# An antibody interface around a helix glutamate of a cobalt-precorrin enzyme

A glutamate near the end of a helix marked the binding site on the target, the cobalt-precorrin 5A hydrolase/precorrin-3B C17-methyltransferase of Phyllobacterium. Beside it lay a short loop and a largely hydrophobic patch of strands.

Target sequence, possibly a single domain: MTSRGYALGLGCERGCAPEEVSALARKVLEQAGIAAKDLKGVYSIDQRAGEPAIVLAAHGLGLRLECFGAQLLEEQTPRLLNPSERVFALMGCHGVAEAAALVGAGPDSILLVGKTKSAHATAALAVKN

Starting antibody Fv: VH: QVQLQESGPGLVKPSETLSLTCTVSGFSISDANWHWVRQAPGKGLEWLGVIWADGRTDYNTPFTSRLTISVDTSKNQFSLKLSSVTAADTAVYYCARLQAIALDHWGQGTLVTVSS VL: EIVLTQSPDFQSVTPKEKVTITCRASQSVEYALHWYQQKPDQSPKLLIKHARFLESGIPSRFSGSGSGTDFTLTINSLEAEDAATYYCQQSKDTPFTFGQGTKLEIK

Modelled complex:
Amino acid sequence: MTSRGYALGLGCERGCAPEEVSALARKVLEQAGIAAKDLKGVYSIDQRAGEPAIVLAAHGLGLRLECFGAQLLEEQTPRLLNPSERVFALMGCHGVAEAAALVGAGPDSILLVGKTKSAHATAALAVKN
Amino acid sequence: QVQLQESGPGLVKPSETLSLTCTVSGFSISDANWHWVRQAPGKGLEWLGVIWADGRTDYNTPFTSRLTISVDTSKNQFSLKLSSVTAADTAVYYCARLQAIALDHWGQGTLVTVSS
Amino acid sequence: EIVLTQSPDFQSVTPKEKVTITCRASQSVEYALHWYQQKPDQSPKLLIKHARFLESGIPSRFSGSGSGTDFTLTINSLEAEDAATYYCQQSKDTPFTFGQGTKLEIK
Repeated sequence: MTSRGYALGLGCERGCAPEEVSALARKVLEQAGIAAKDLKGVYSIDQRAGEPAIVLAAHGLGLRLECFGAQLLEEQTPRLLNPSERVFALMGCHGVAEAAALVGAGPDSILLVGKTKSAHATAALAVKN
Repeated sequence: QVQLQESGPGLVKPSETLSLTCTVSGFSISDANWHWVRQAPGKGLEWLGVIWADGRTDYNTPFTSRLTISVDTSKNQFSLKLSSVTAADTAVYYCARLQAIALDHWGQGTLVTVSS
Repeated sequence: EIVLTQSPDFQSVTPKEKVTITCRASQSVEYALHWYQQKPDQSPKLLIKHARFLESGIPSRFSGSGSGTDFTLTINSLEAEDAATYYCQQSKDTPFTFGQGTKLEIK
């Protein structure tokens, strides 16, 4: 098992409390049995690249945040486990956390943990094939 | 090399508490999630519960009132206590590590017989 | 609770044959489905994780496929040492659950 095969995708509403995103990220990692050191990075959508909750969650894990445009994330829709029409209407892609994790992990990746939700945030994990 | 080893009494009387310990070597117990699984003679595998790295526990529904899983970080051990046992609790008990959502390391198992 | 149903319960097979074991989940487990081998008087051993990834040290004759609710373990050319009981297991939601097992024996 390689230590660089996992990607964490995060999404949130604007103004989401940083503590909420950080707690969701740590819960997903803990329950999957994945340490932060085994993550390739943290990933999200360009519309949240400056969102404090997302930025602080990535920094709290000691990782870089990389964000992608909605069109690139929408290209991942055939690979999503939990596509959402509501998210498409709001963001321009059918999923933020899942799609960002898949792009971050690479073209042959799969979702290890599908979209996990809190009140205002989402997280997902992908693994490189 | 990660290794798990179950230990504890092999014979327990009905109505008493079954108590087992899993000793972990080659890995820090604080860095993973630890599970108990059992197998009655001739039967399949039954998941009992987990202690998560943050100390929270989840137990399989039939065991919520009788099962306690705990950790002793100073000894790098986690343990199982199952109260009010009956003959139906006779099984081989395994400890296991969860990593990347799979149970990737298992102890060798220990048979516990519940008998008068 | 997510129920996993394996098929077949038992199979007697000739060496070198291809063996297929299925696991059906009562609801989607996504890719959180794993396969274990258990030989008599031994602990289970992880073979396939995440439905499709071969665990290190496992022979390449073993493979897994599927997602969601329908999963398959394949042994492409059965060897004598593959006589064992095989279990699928889901880790999507607690309580974690196992299939009832599939016992393979050599003819």

Nothing was measured in a laboratory; both the structures and the effects of edits came from computational prediction. The prefixes H: and L: mark the antibody's heavy and light chains, target residues carry no prefix, and numbering is sequential along each chain. Every variant was made from, and compared with, the best design so far, called the parent.

## The helix end and the heavy-chain loops

Variant 1 combined H:p.Ile101Val with L:p.Glu30Leu. In CDR-H3, H:Ile101 had shared a backbone hydrogen bond with Ala32 and rested against Ala32 and Leu112. In CDR-L1, L:Glu30 had touched Leu81 and hydrogen-bonded to Asn82 and the Gly114 backbone. The pair was predicted to be severely damaging. The antibody could not be placed reliably, so lost packing and lost hydrogen bonds were only possible explanations.

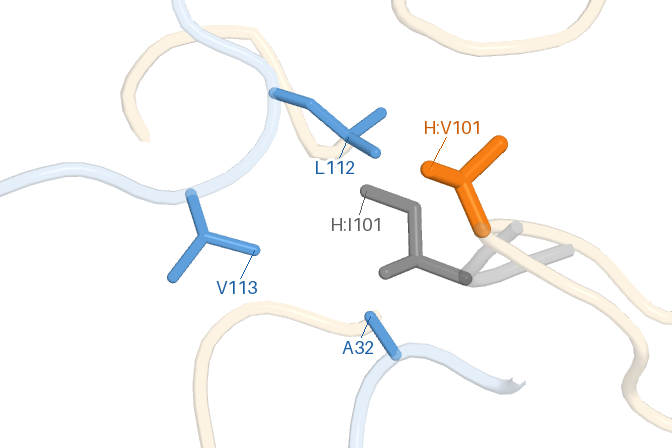
H:p.Ile101Val overlaid on the parent's pose, with the old side chain gray, the new one orange, and target Ala32, Leu112 and Val113 blue. Throughout, dashed lines are the polar contacts of just the one model drawn; the description keeps to bonds found in a majority of the models.

Variant 2 changed CDR-H2 through H:p.Trp52Tyr and H:p.Ala53Pro. The tryptophan had lain against Gln31, while the alanine had touched target Glu30 and bonded to it through its backbone. This variant was expected to be a stronger binder and became the parent. H:Tyr52 reached both Glu30 and Gln31, and H:Pro53, lacking an amide hydrogen, kept only the packing. A better-fitting ring or a stiffer loop may have outweighed the lost bond.

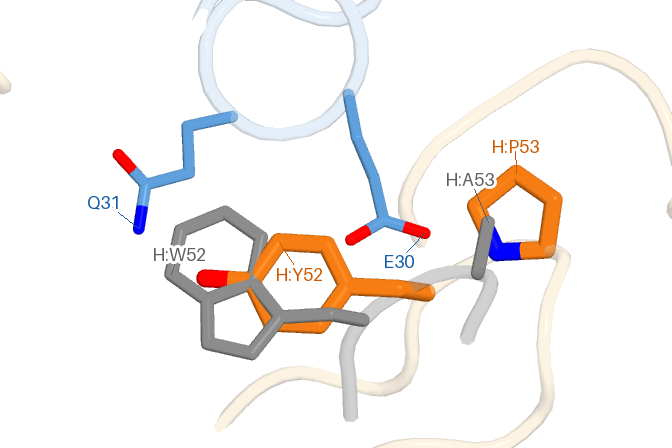
H:p.Trp52Tyr and H:p.Ala53Pro beside target Glu30 and Gln31.

Variant 3 carried H:p.Asn33Ile and H:p.Ala100Asn. H:Asn33 of CDR-H1 had hydrogen-bonded to the Glu30 backbone, and H:Ala100 of CDR-H3 had touched Tyr6 while pairing its backbone with those of Ala32 and Gly33. A much weaker binder was expected, and no dependable pose emerged. Isoleucine's side chain could not supply the hydrogen bond, and asparagine may have crowded the backbone pairing.

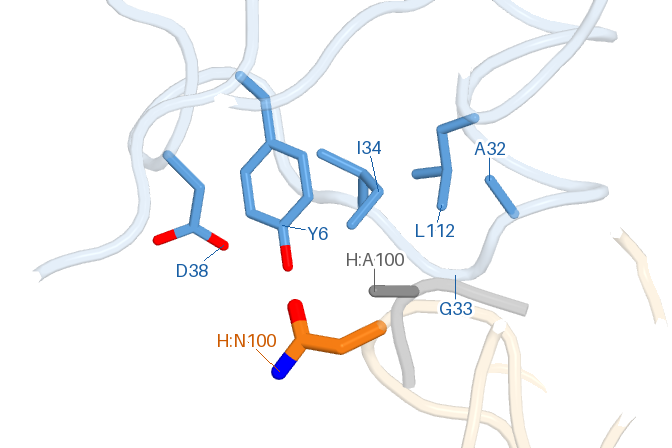
H:p.Ala100Asn among target Tyr6, Ala32, Gly33 and Ile34.

## The helix and the neighbouring strands

In variant 4, H:p.Asn33Asp altered the same partner of the Glu30 backbone, and L:p.Tyr31Arg replaced a CDR-L1 ring lying on Leu81 and Ile110. Together they were predicted to be highly damaging. The binding geometry was uncertain, but aspartate would be a poor hydrogen-bond donor, and arginine would bring charge to a hydrophobic surface.

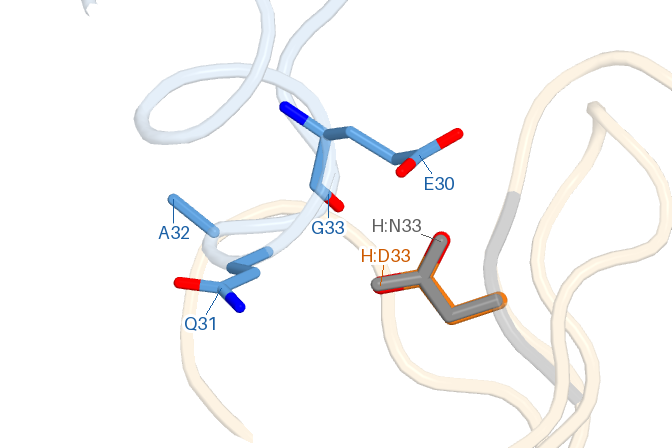
H:p.Asn33Asp superimposed on the parent's pose near target Glu30 to Gly33.

Variant 5 introduced H:p.Tyr52Asn, at the ring covering Glu30 and Gln31, and L:p.His50Met, at the CDR-L2 contact with Leu112. It was expected to be a far weaker binder. No trustworthy arrangement was found, although losing flat rings from both helix and strand plausibly cost packing.

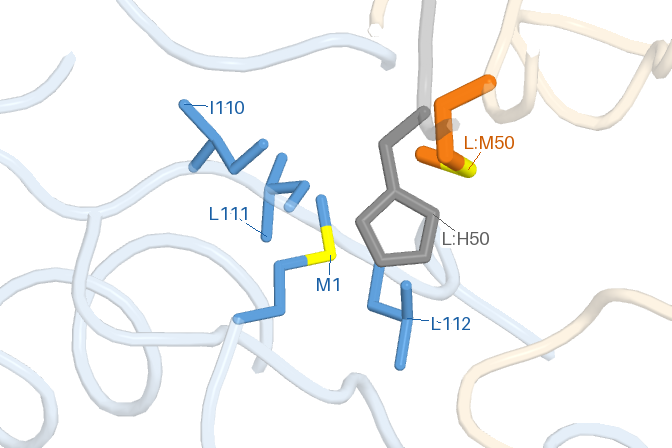
L:p.His50Met near target Ile110, Leu111 and Leu112.

Variant 6 joined H:p.Asn33His to L:p.Arg52Ser. The asparagine had bonded to the Glu30 backbone, whereas the CDR-L2 arginine had only grazed Ile110. The predicted damage was large. H:His33 kept the bond and pressed against Glu30, Gln31 and Gly33; L:Ser52 made no lasting contact, and L:Phe53 gained one with Lys128. However, H:Tyr52 lost Gln31 and H:Ala100 lost its bond to Gly33, suggesting that the bulkier histidine displaced its neighbours.

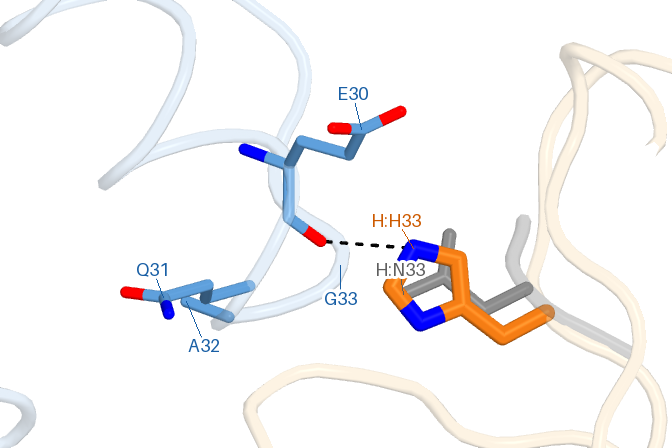
H:p.Asn33His alongside target Glu30, Gln31, Ala32 and Gly33.

## CDR-H3 and the loop after the helix

Variant 7 paired H:p.Gln99Tyr with H:p.Ala100Asn. The glutamine had brushed Ala32 and Gly33, while the alanine had bonded to both backbones and touched Tyr6. The result was expected to be a weaker binder. H:Tyr99 hydrogen-bonded to Asp38, H:Asn100 to Tyr6 and L:His50 to the Leu112 backbone, but the pose shifted. The Gly33 bond disappeared, H:Tyr52 left Gln31, L:Tyr31 left Ile110, and H:Arg56 approached the like-charged Arg26. The new bonds apparently did not repay the disturbed fit.

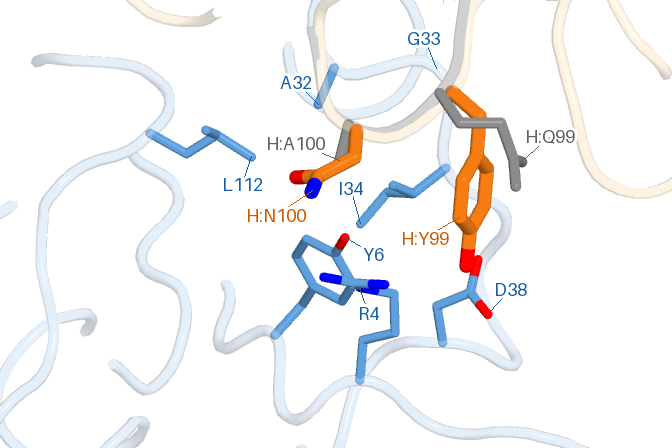
H:p.Gln99Tyr and H:p.Ala100Asn with target Tyr6, Ala32, Gly33 and Asp38.

Variant 8 applied H:p.Tyr52Leu at the contact with Glu30 and Gln31, and H:p.Ala100Leu at that with Tyr6, Ala32 and Gly33. These edits were predicted to be very damaging, and the complex could not be modelled confidently. Leucine may have been a poor substitute for a ring at one site and too large at the other.

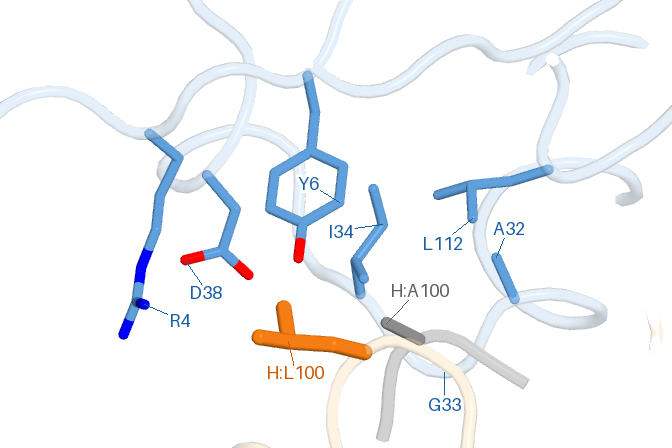
H:p.Ala100Leu amid target Tyr6, Ala32, Gly33 and Ile34.

## CDR-L1 and the strand edge

Variant 9 comprised L:p.Glu30Asp and L:p.Tyr31Ala. Both original residues had touched Leu81, with the glutamate also bonding to the Gly114 backbone and the tyrosine covering Ile110. Weaker binding was expected. L:Asp30 retained Leu81 but lost the hydrogen bond, L:Ala31 merely skimmed Leu81, and H:Ala100 lost its Gly33 bond. The shorter side chains probably lacked the reach.

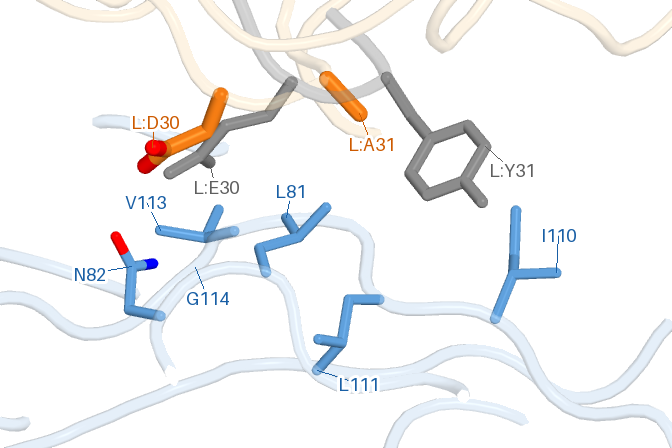
L:p.Glu30Asp and L:p.Tyr31Ala near target Leu81, Ile110 and Gly114.

In variant 10, H:p.Asn33Thr changed the residue bonded to the Glu30 backbone, and L:p.Tyr31Leu the one resting on Leu81 and Ile110. The combination was predicted to be strongly damaging. Without a reliable pose the cause stayed open, though threonine may have been too short to reach the helix.

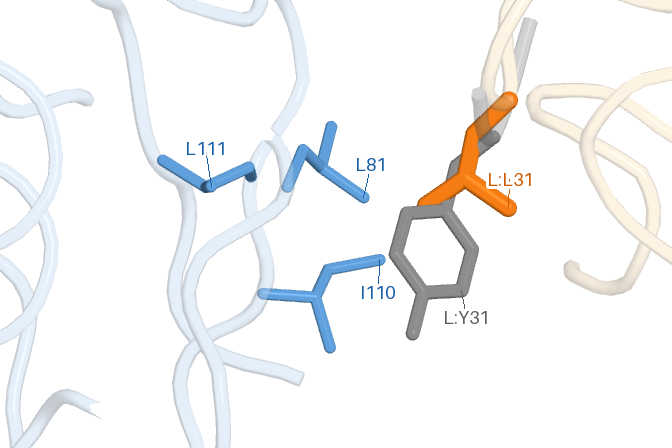
L:p.Tyr31Leu beside target Leu81, Ile110 and Leu111.

## The helix and strand flanks of the site

Variant 11 carried H:p.Asp31Ser and H:p.Asp54Ser. H:Asp31 of CDR-H1 had made no persistent contact, and H:Asp54 of CDR-H2 had sat close to target Glu30, another acid. The pair was predicted to be advantageous and was carried forward. H:Ser31 remained unengaged, while H:Ser54 hydrogen-bonded to Glu30 through both backbone and side chain. Exchanging repulsion for hydrogen bonds was a likely reason, although neither edit was tested alone.

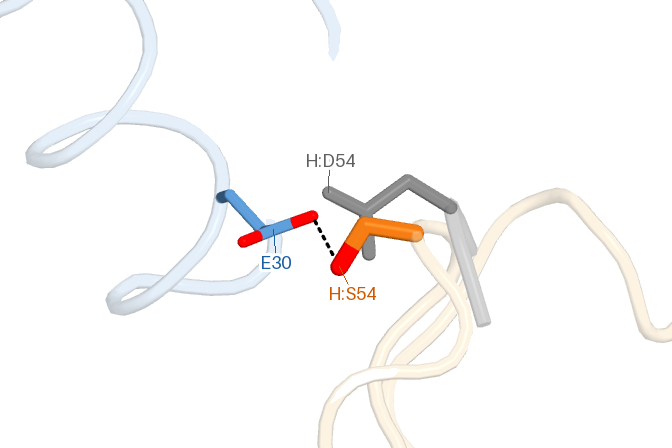
H:p.Asp54Ser next to target Glu30.

Variant 12 combined H:p.Gln99Ile, at the glancing contact with Ala32 and Gly33, with L:p.Tyr31Asn, at the ring on Leu81 and Ile110. It was expected to be a stronger binder and replaced the parent. H:Ile99 stayed marginal, whereas L:Asn31 gave up Leu81, kept Ile110 and hydrogen-bonded to the Leu111 backbone. Its amide may have suited the exposed strand backbone, though an indirect contribution from the isoleucine could not be excluded.

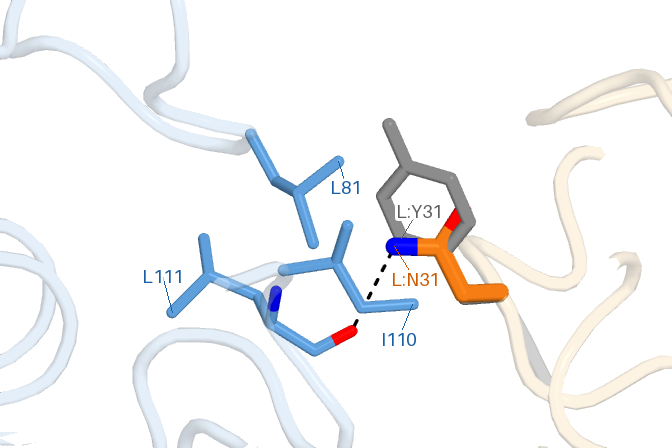
L:p.Tyr31Asn with target Leu81, Ile110 and Leu111.

Variant 13 introduced H:p.Tyr52Asp and L:p.Asn31Ser. The tyrosine had covered Glu30 and Gln31, and the asparagine had engaged Ile110 and the Leu111 backbone. A far weaker binder was expected, and its placement was unresolved. Aspartate probably sacrificed packing while repelling target Glu30, and serine may have fallen short of the strand.

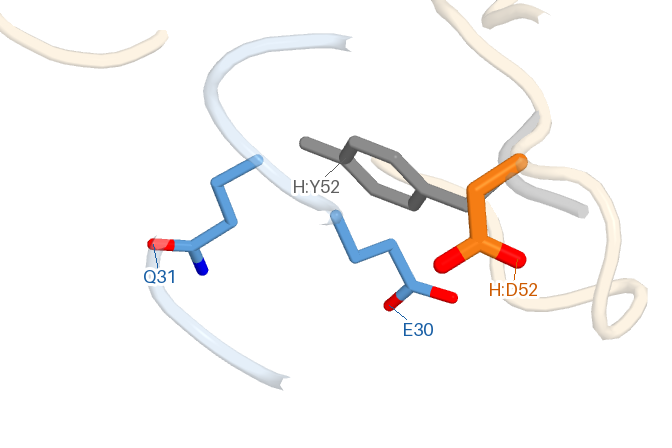
H:p.Tyr52Asp overlaid on the parent's pose beside target Glu30 and Gln31.

Variant 14 paired H:p.Asn33Ile with H:p.Ile99Glu. In this parent, H:Asn33 had bonded to the backbones of both Glu30 and Gln31, while H:Ile99 had lightly touched Ala32 and Gly33. The edits were predicted to be severely damaging. H:Ile33 only grazed Glu30, Gln31 and Gly33, and H:Glu99 scarcely met Tyr6, Ala32 and Gly33. The missing hydrogen bonds probably mattered, perhaps compounded by an unpaired charge.

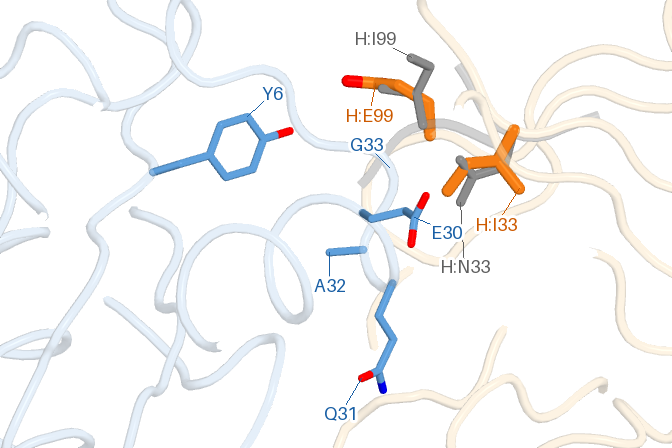
H:p.Asn33Ile and H:p.Ile99Glu near target Tyr6 and Glu30 to Gly33.

## The whole interface

Variant 12, which inherited the edits of variants 2 and 11, ranked best overall. Its interface was modelled with confidence, and it was expected to be a much stronger binder than the starting antibody.

Its sequence: VH: QVQLQESGPGLVKPSETLSLTCTVSGFSISSANWHWVRQAPGKGLEWLGVIYPSGRTDYNTPFTSRLTISVDTSKNQFSLKLSSVTAADTAVYYCARLIAIALDHWGQGTLVTVSS VL: EIVLTQSPDFQSVTPKEKVTITCRASQSVENALHWYQQKPDQSPKLLIKHARFLESGIPSRFSGSGSGTDFTLTINSLEAEDAATYYCQQSKDTPFTFGQGTKLEIK

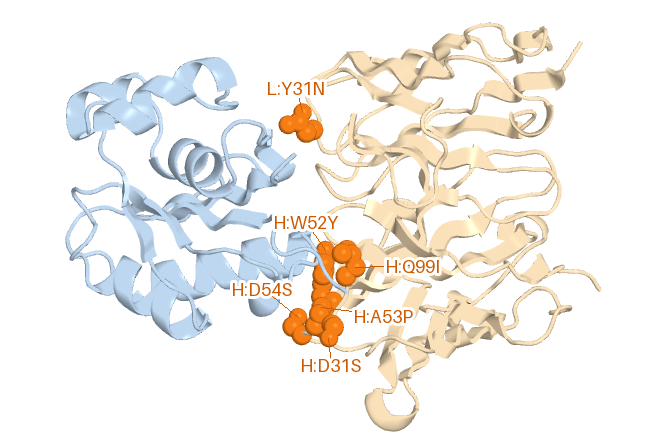
The final complex, with the target pale blue, the antibody pale orange and side chains differing from the start as orange spheres.

Because the edits came in pairs, preferences at single positions remained inferences. Around target Glu30, the predictions favored an asparagine at H:33 bonding to the helix backbone, an aromatic tyrosine at H:52 followed by proline, and a small neutral hydrogen-bond donor at H:54. The unedited H:Arg56 supplied a salt bridge to the glutamate. At the helix end, they favored a small H:Ala100 against Tyr6 and Ile34 and a hydrophobic H:Ile101 against Leu112, with the CDR-H3 backbone bonded to Ala32 and Gly33.

Along the strands, the preferred arrangement had the long L:Glu30 reaching the Gly114 backbone and the L:Asn31 amide meeting that of Leu111. L:His50, L:Arg52 and L:Phe53 together covered Leu112, Ile110 and Val127. The predictions disfavored designs that placed acids near target Glu30, replaced H:Asn33, removed the ring at H:52 or enlarged H:Ala100, even when new contacts formed in exchange.